# Side-chain changes in a minibinder against a thioredoxin family protein

The target is a thioredoxin family protein from an Acidobacteriota bacterium: MRTTRIVAAVLMLISGLAIAQQAQPFSKDQVSSKLRELYPDNADAKKEIAEALDAAAKDHKHLLLVFGANWCFDCFALDYRFHQPAIQPIVDKNYHVLHVDIGRNDKNQDLVKKYNIPIEKGIPSLAVLDSKGHTLYTTGEFESARSTDPQVIVKFLDTWKPKQS

The starting design is a 64-residue minibinder: GFTDDMTEKERAKMKEFFEEFIRDKEQQAEENGEMSEGERAYYEEMKAYYEAMEEEEAERKAAQ

The two are predicted to dock like this:
Amino acid sequence: MRTTRIVAAVLMLISGLAIAQQAQPFSKDQVSSKLRELYPDNADAKKEIAEALDAAAKDHKHLLLVFGANWCFDCFALDYRFHQPAIQPIVDKNYHVLHVDIGRNDKNQDLVKKYNIPIEKGIPSLAVLDSKGHTLYTTGEFESARSTDPQVIVKFLDTWKPKQS
Amino acid sequence: GFTDDMTEKERAKMKEFFEEFIRDKEQQAEENGEMSEGERAYYEEMKAYYEAMEEEEAERKAAQ
């Protein structure tokens, strides 16, 4: 006579999934506030850059700054490219990606000047920084990211990734 | 809302982008099987932008 005690990790399925049942139809304001903005409106870009540089030093990555705005469809297109299976592993291994909001050329203009960001060529505009904050490269060549050959993006990422000793 | 600061042309281009994205992802899922967990999470996030655009467009039309 052996009592088999199967202790009920399974009973913990009590539906914290009931949280999903509490989901309400979204109001206009709730829909907007639930979206994770590609360019967060209330972000402190200087603080985020400092934190990202510290992280990049610890894991031996570069920082990829992507200047743009939430009205810019090419900014979303570039983000999609960075999430494609052929590209995402290169990004994840080598870079911390940080989106910096420029609004209508009325936000973070001190950072645009500091990093010599070529926003006049269009957005998204990018800077690659090493982990010490030195600018390695800037480019506006992805302002038509939707139509850009993926191999051009791969070559860019491979060129500016951290060097192996 | 998400589209409040966009011009009419910017909204049209953004809508076109999300429609193409959704179509491409759904076609890939039909041809290649289920999305991975990460692909599905990203797909759902991008769909949420599209749904917000559609809702906001309907509200603008109703206010005319």

The site on the target combines a hydrophobic patch (L35, W71, F73, F76, A77 and Y80) with charged residues, including R36, D79, R104 and R146. The binder covers it with an N-terminal loop and two helices. All structures and outcomes here are computed by comparing predicted complexes, and none is measured.

## 1. E20K + Y42F

With E20K + Y42F, the binder is predicted to bind far worse than the starting design, and no reliable pose emerges. In the first helix, E20 forms a salt bridge with target R146, which lysine would repel. In the second, Y42 hydrogen-bonds to target D79 and the Y80 backbone, and phenylalanine lacks its hydroxyl. Either loss could be responsible.

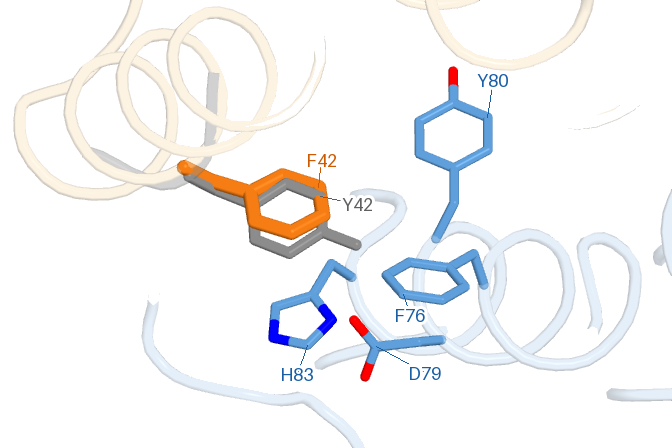
Y42F, overlaid on the earlier pose near target F76, D79, Y80 and H83, with the old side chain gray, the new one orange and target residues blue. These views use one predicted model apiece and draw its polar contacts as dashes; some don't hold up in repeat predictions, and the text doesn't count them.

## 2. M6V + E39K

The M6V + E39K variant is expected to be a much weaker binder, and its placement is uncertain. Loop residue M6 rests against target W71, which the shorter valine may not reach. E39, in the second helix, only grazes target P85, but the effect of reversing its charge cannot be separated out.

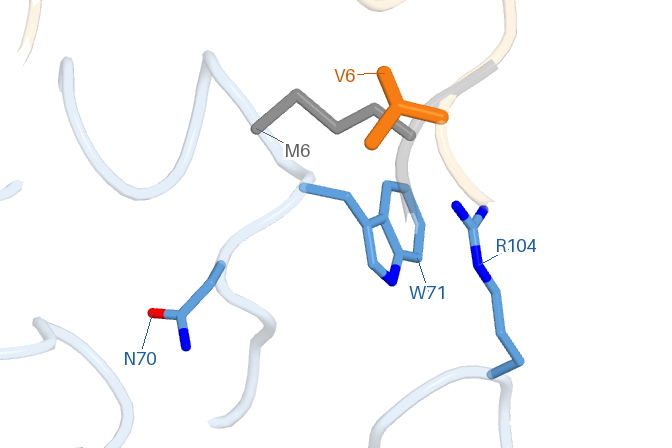
M6V, overlaid on the earlier pose near target N70, W71 and R104.

## 3. E16Y

Under E16Y, the modelled interface deteriorates sharply, leaving no dependable pose. E16, in the first helix, forms a second salt bridge with target R146. A bulky, neutral tyrosine cannot supply that charge pairing, which probably explains the decline.

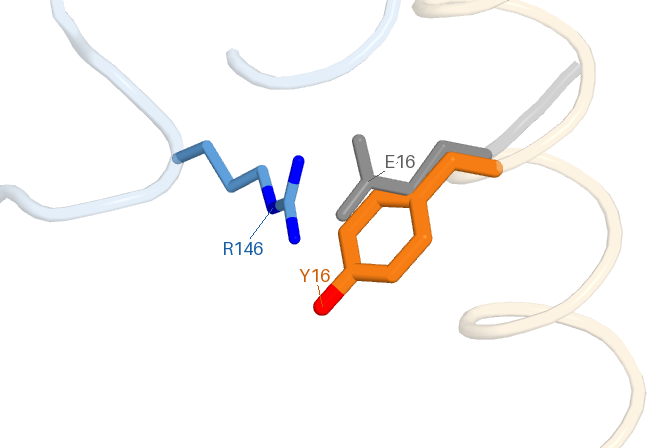
E16Y, overlaid on the earlier pose beside target R146.

## 4. F2I

F2I is predicted to bind better and becomes the best design so far. In the N-terminal loop, phenylalanine touches target L35 and F76, whereas isoleucine touches only L35. An aliphatic side chain suits a leucine neighbor, but the contacts do not explain the gain.

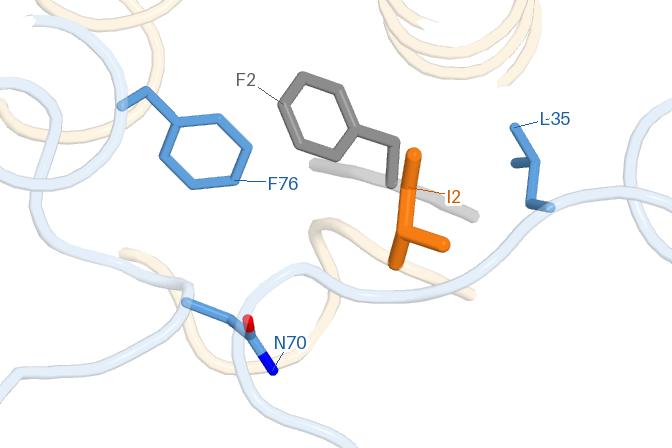
F2I with target L35, N70 and F76.

## 5. E26T

E26T gives a far weaker predicted binder with no trustworthy pose. E26 makes no lasting target contact, so the interface offers no direct explanation. Threonine, branched close to the backbone, may destabilize the first helix.

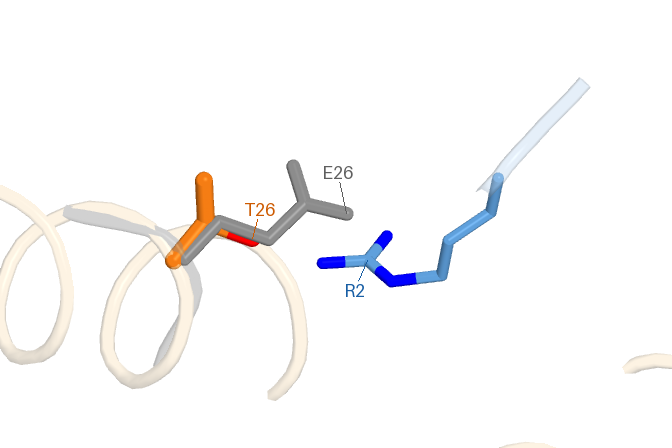
E26T, overlaid on the earlier pose with target R2.

## 6. E55R

The modelled interface deteriorates greatly with E55R. E55, in the second helix, lies against target K28, while arginine finds no steady partner, perhaps because the positive charges repel. The pose shifts, and although binder F17 gains contact with target R146, E16 loses its salt bridge there.

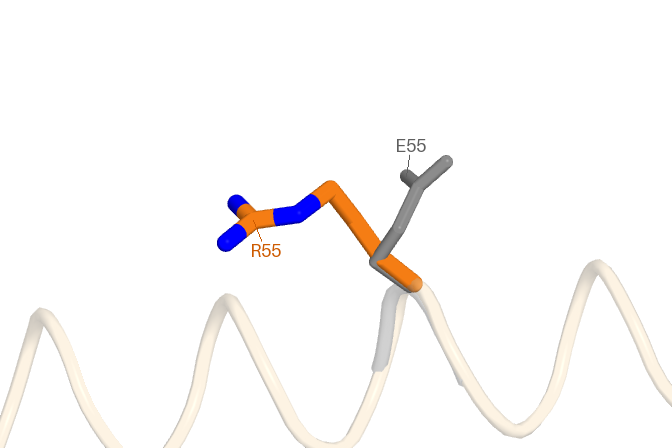
E55R, with the old binder overlaid on the new pose and no target residue close enough to draw.

## 7. K13L + E55R

K13L + E55R is likewise predicted to bind far worse. Position 13, in the first helix, leaves target F73 for S147 and D149 as the pose moves. R55 again has no stable contact, and binder I2 and M14 lose target L35 and W71, respectively. Since E55R is harmful alone, the result says little against leucine.

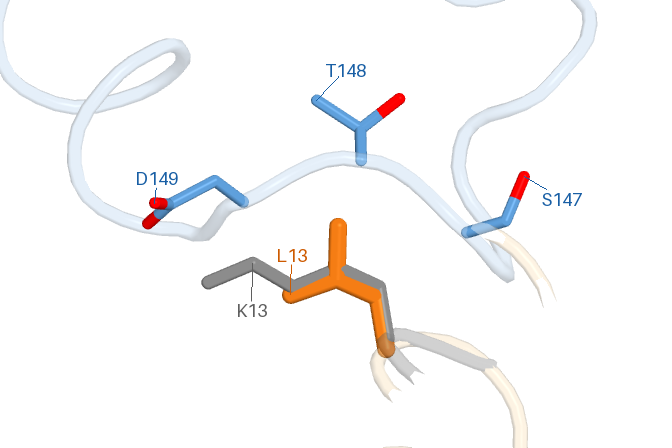
K13L near target S147, T148 and D149, with the old binder overlaid on the new pose.

## 8. K13E

K13E leaves predicted binding essentially unchanged, so the F2I variant remains the best design so far. Glutamate lies against target F73 as lysine does, suggesting that the hydrocarbon part of the side chain matters more than its charge.

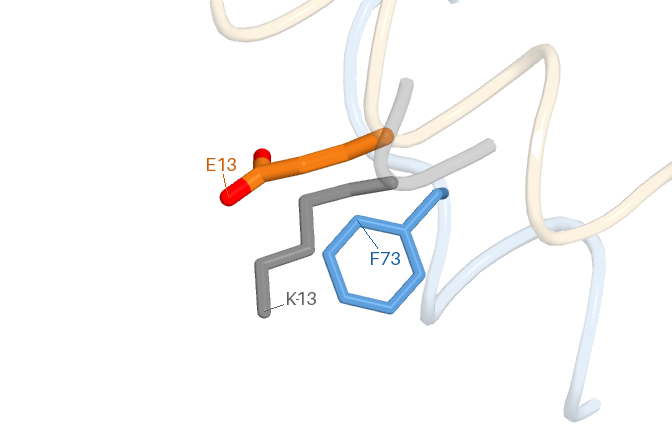
K13E against target F73.

## 9. I2F + K25M

With I2F + K25M, the modelled interface improves, and this variant becomes the best design so far. Restoring F2 recovers its contact with target F76. In the first helix, M25 meets target Y80 as lysine did, but without bringing a charge near the ring.

The pose adjusts: binder F21 gains target F76, while F17 trades F76 and Y80 for R146, and K13 approaches that arginine's like charge. Because the variant differs from the start only by K25M, methionine accounts for its advantage over that design.

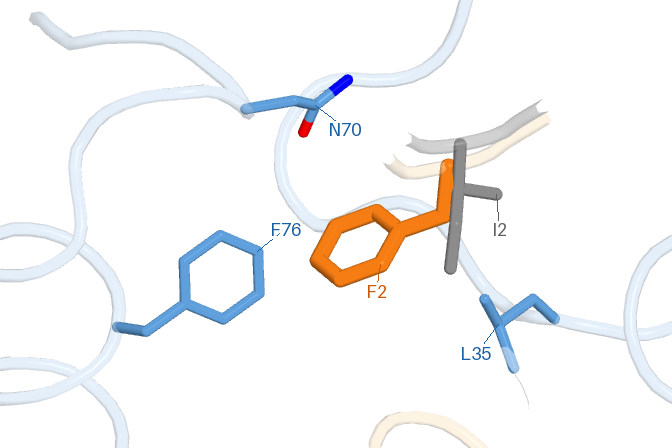
I2F with target L35, N70 and F76.

## 10. M14F

M14F is expected to make a much weaker binder. M14, in the first helix, fits among target W71, F73 and F76. Phenylalanine keeps these contacts and adds C72, but the pose shifts, separating binder F2 from target F76 and binder F17 from target F73. The rigid ring may fit less well than flexible methionine, despite new contacts elsewhere.

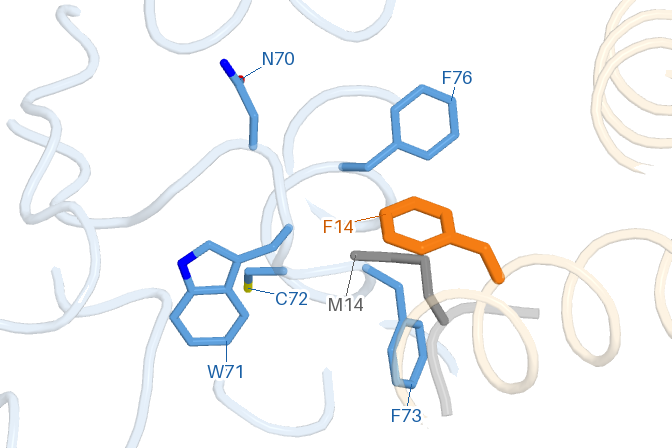
M14F among target N70, W71, C72, F73 and F76.

## 11. M25A

Predicted binding is worse with M25A. Alanine is too short to keep methionine's contact with target Y80, the pose moves, and binder F21 loses target F76. Taken with the lysine result, this suggests that position 25 needs both reach and nonpolar character.

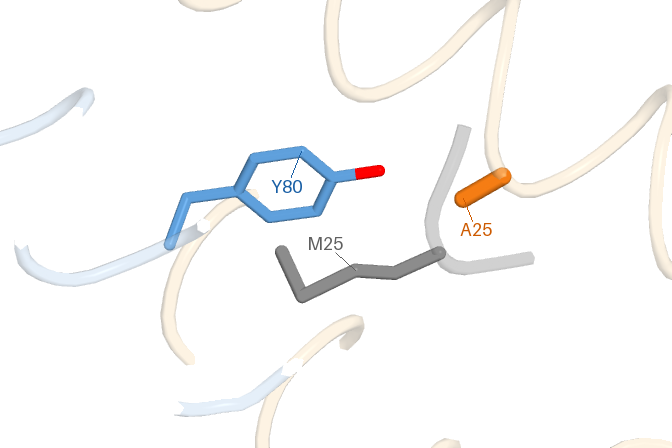
M25A beside target Y80.

## 12. E16D + E56R

The E16D + E56R variant is predicted to bind far worse. Aspartate keeps the negative charge but is one carbon shorter, and the salt bridge to target R146 disappears. In the second helix, R56 loses the faint contact E56 makes with target S32. The broken bridge is the likelier cause, though neither substitution is tested alone.

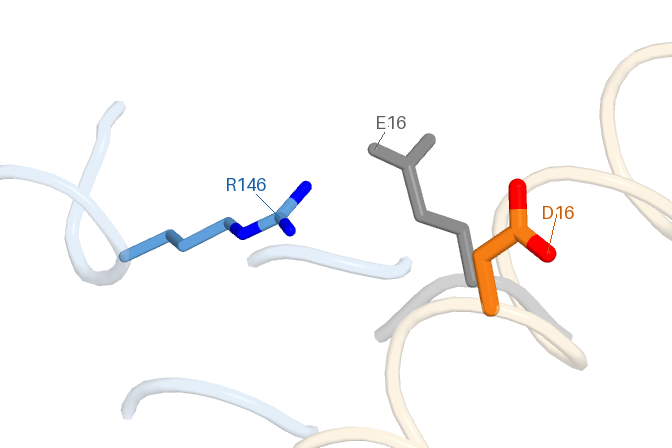
E16D beside target R146.

## 13. Q28M

Q28M causes a large deterioration of the modelled interface. This glutamine in the first helix brushes target Y80, Q84 and P85, and methionine still brushes Y80 and P85. So small a change in contacts does not account for the outcome.

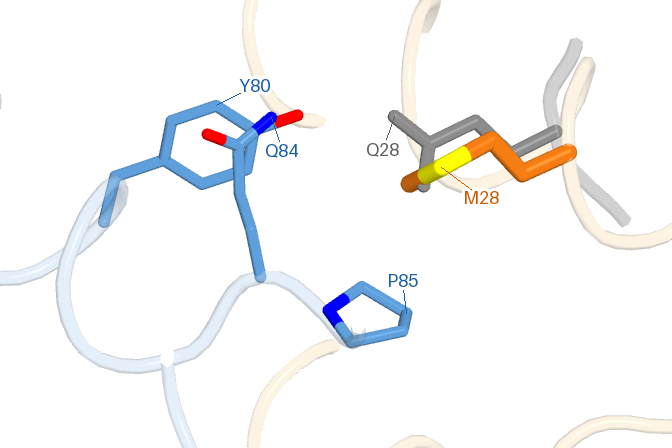
Q28M near target Y80, Q84 and P85.

## 14. Y42T

Y42T yields a much weaker predicted binder that adopts a different pose. Tyrosine lies against target Y80 and H83 and hydrogen-bonds to D79 and the Y80 backbone, whereas threonine holds no steady contact. A hydroxyl apparently does not suffice without the ring that extends it toward the target.

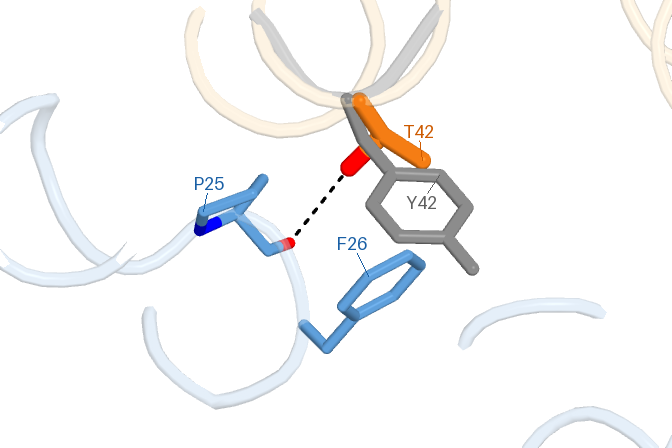
Y42T, with the old binder overlaid on the new pose and target P25 and F26 drawn.

## 15. E16P

With E16P, the binder is predicted to bind far worse and cannot be placed with confidence. Proline removes the salt bridge to target R146 and probably distorts the first helix. Like tyrosine and aspartate, it lacks glutamate's combination of length and negative charge.

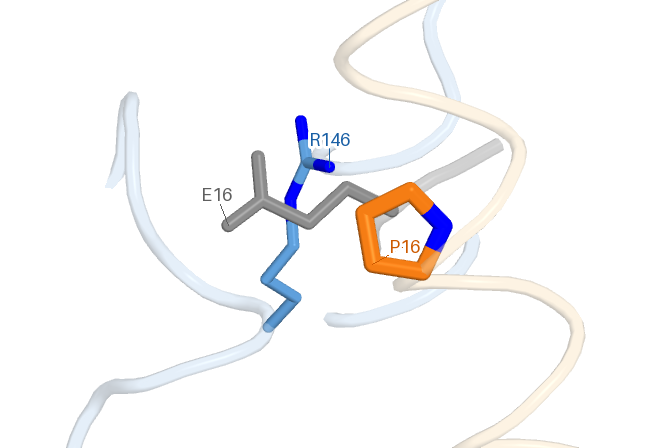
E16P beside target R146.

## 16. E51L + E55F

E51L + E55F is expected to be a weaker binder. Neither glutamate, both in the second helix, has a steady target contact in the best design so far. L51 now meets target F26 and V31, and F55 meets target S27, K28 and V31. The added contacts do not explain the decline, but show that extra hydrophobic contact need not help.

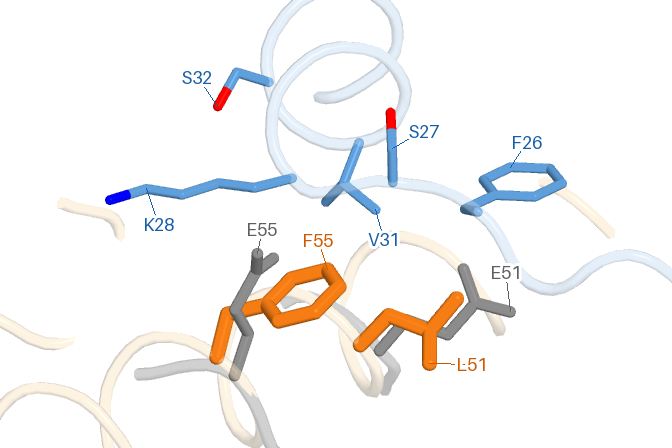
E51L + E55F near target F26, S27, K28, V31 and S32.

## 17. D5E + A48N

The modelled interface deteriorates heavily with D5E + A48N. Loop position 5 keeps its backbone hydrogen bond to target R104. Position 48, in the second helix, goes from skimming target V31 and L35 to skimming K34 and L35. The cause is unclear, though asparagine suits a helix less well than alanine.

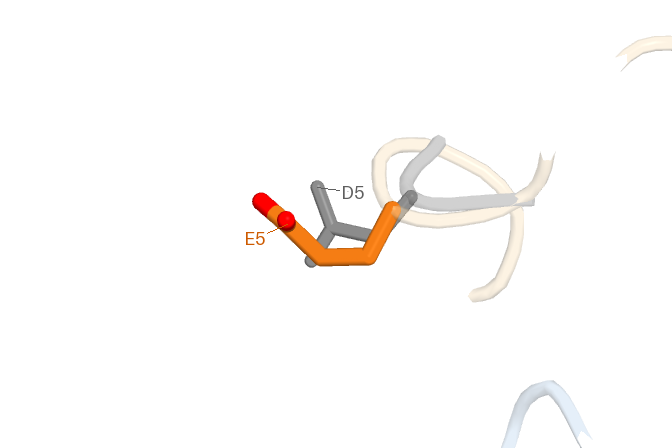
D5E, with no target residue close enough to draw.

## 18. F17S

F17S is predicted to bind much worse. F17, in the first helix, lies against target F73, A77 and R146. Serine still touches F73 and hydrogen-bonds to R146, but the pose shifts and binder E16 loses its salt bridge. One hydrogen bond seems a poor replacement for a broad aromatic surface.

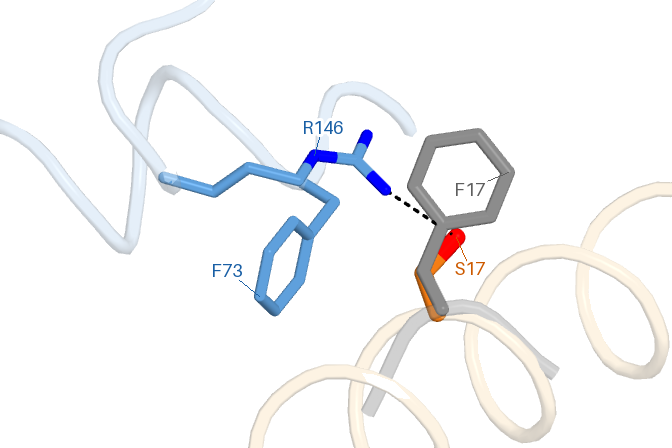
F17S near target F73 and R146, with the old binder overlaid on the new pose.

## What this target wants from a binder

The best design overall is variant 9: GFTDDMTEKERAKMKEFFEEFIRDMEQQAEENGEMSEGERAYYEEMKAYYEAMEEEEAERKAAQ

It carries only K25M relative to the start, yet is predicted to bind far better, with a confidently modelled interface.

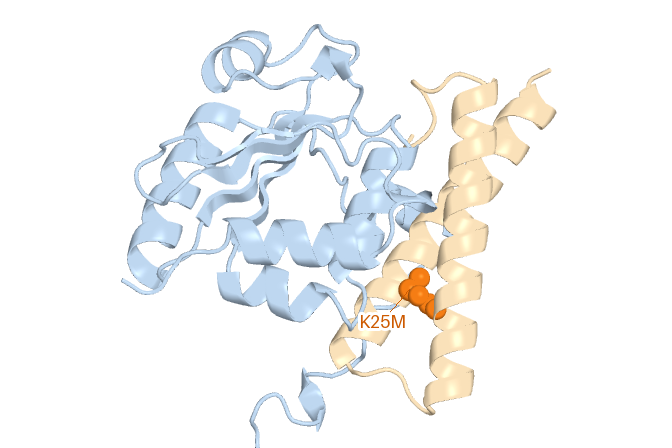
The final complex, with the target pale blue, the binder pale orange and the K25M side chain as orange spheres.

The predictions favor a hydrophobic face on the first helix: flexible M14 among target W71, F73 and F76, aromatic F17 over F73 and A77, and long, nonpolar M25 against Y80. Binder F18, F21 and Y49 extend this cover, though they are never varied. Position 2 accepts phenylalanine or isoleucine beside target L35, and position 13 tolerates either charge.

Around this face, the predictions favor glutamates at 16 and 20 for target R146 and tyrosine at 42 for D79, Y80 and H83, although the evidence for E20 comes only from a paired substitution. Untested salt bridges also join binder E10 to target R104 and binder E45 to target R36.

They disfavor small side chains at 17, 25 and 42, phenylalanine at 14, arginine at 55 and every tested replacement of E16. Peripheral positions also call for caution, since E26T and Q28M both sharply weaken predicted binding at residues that make little or no contact with the target.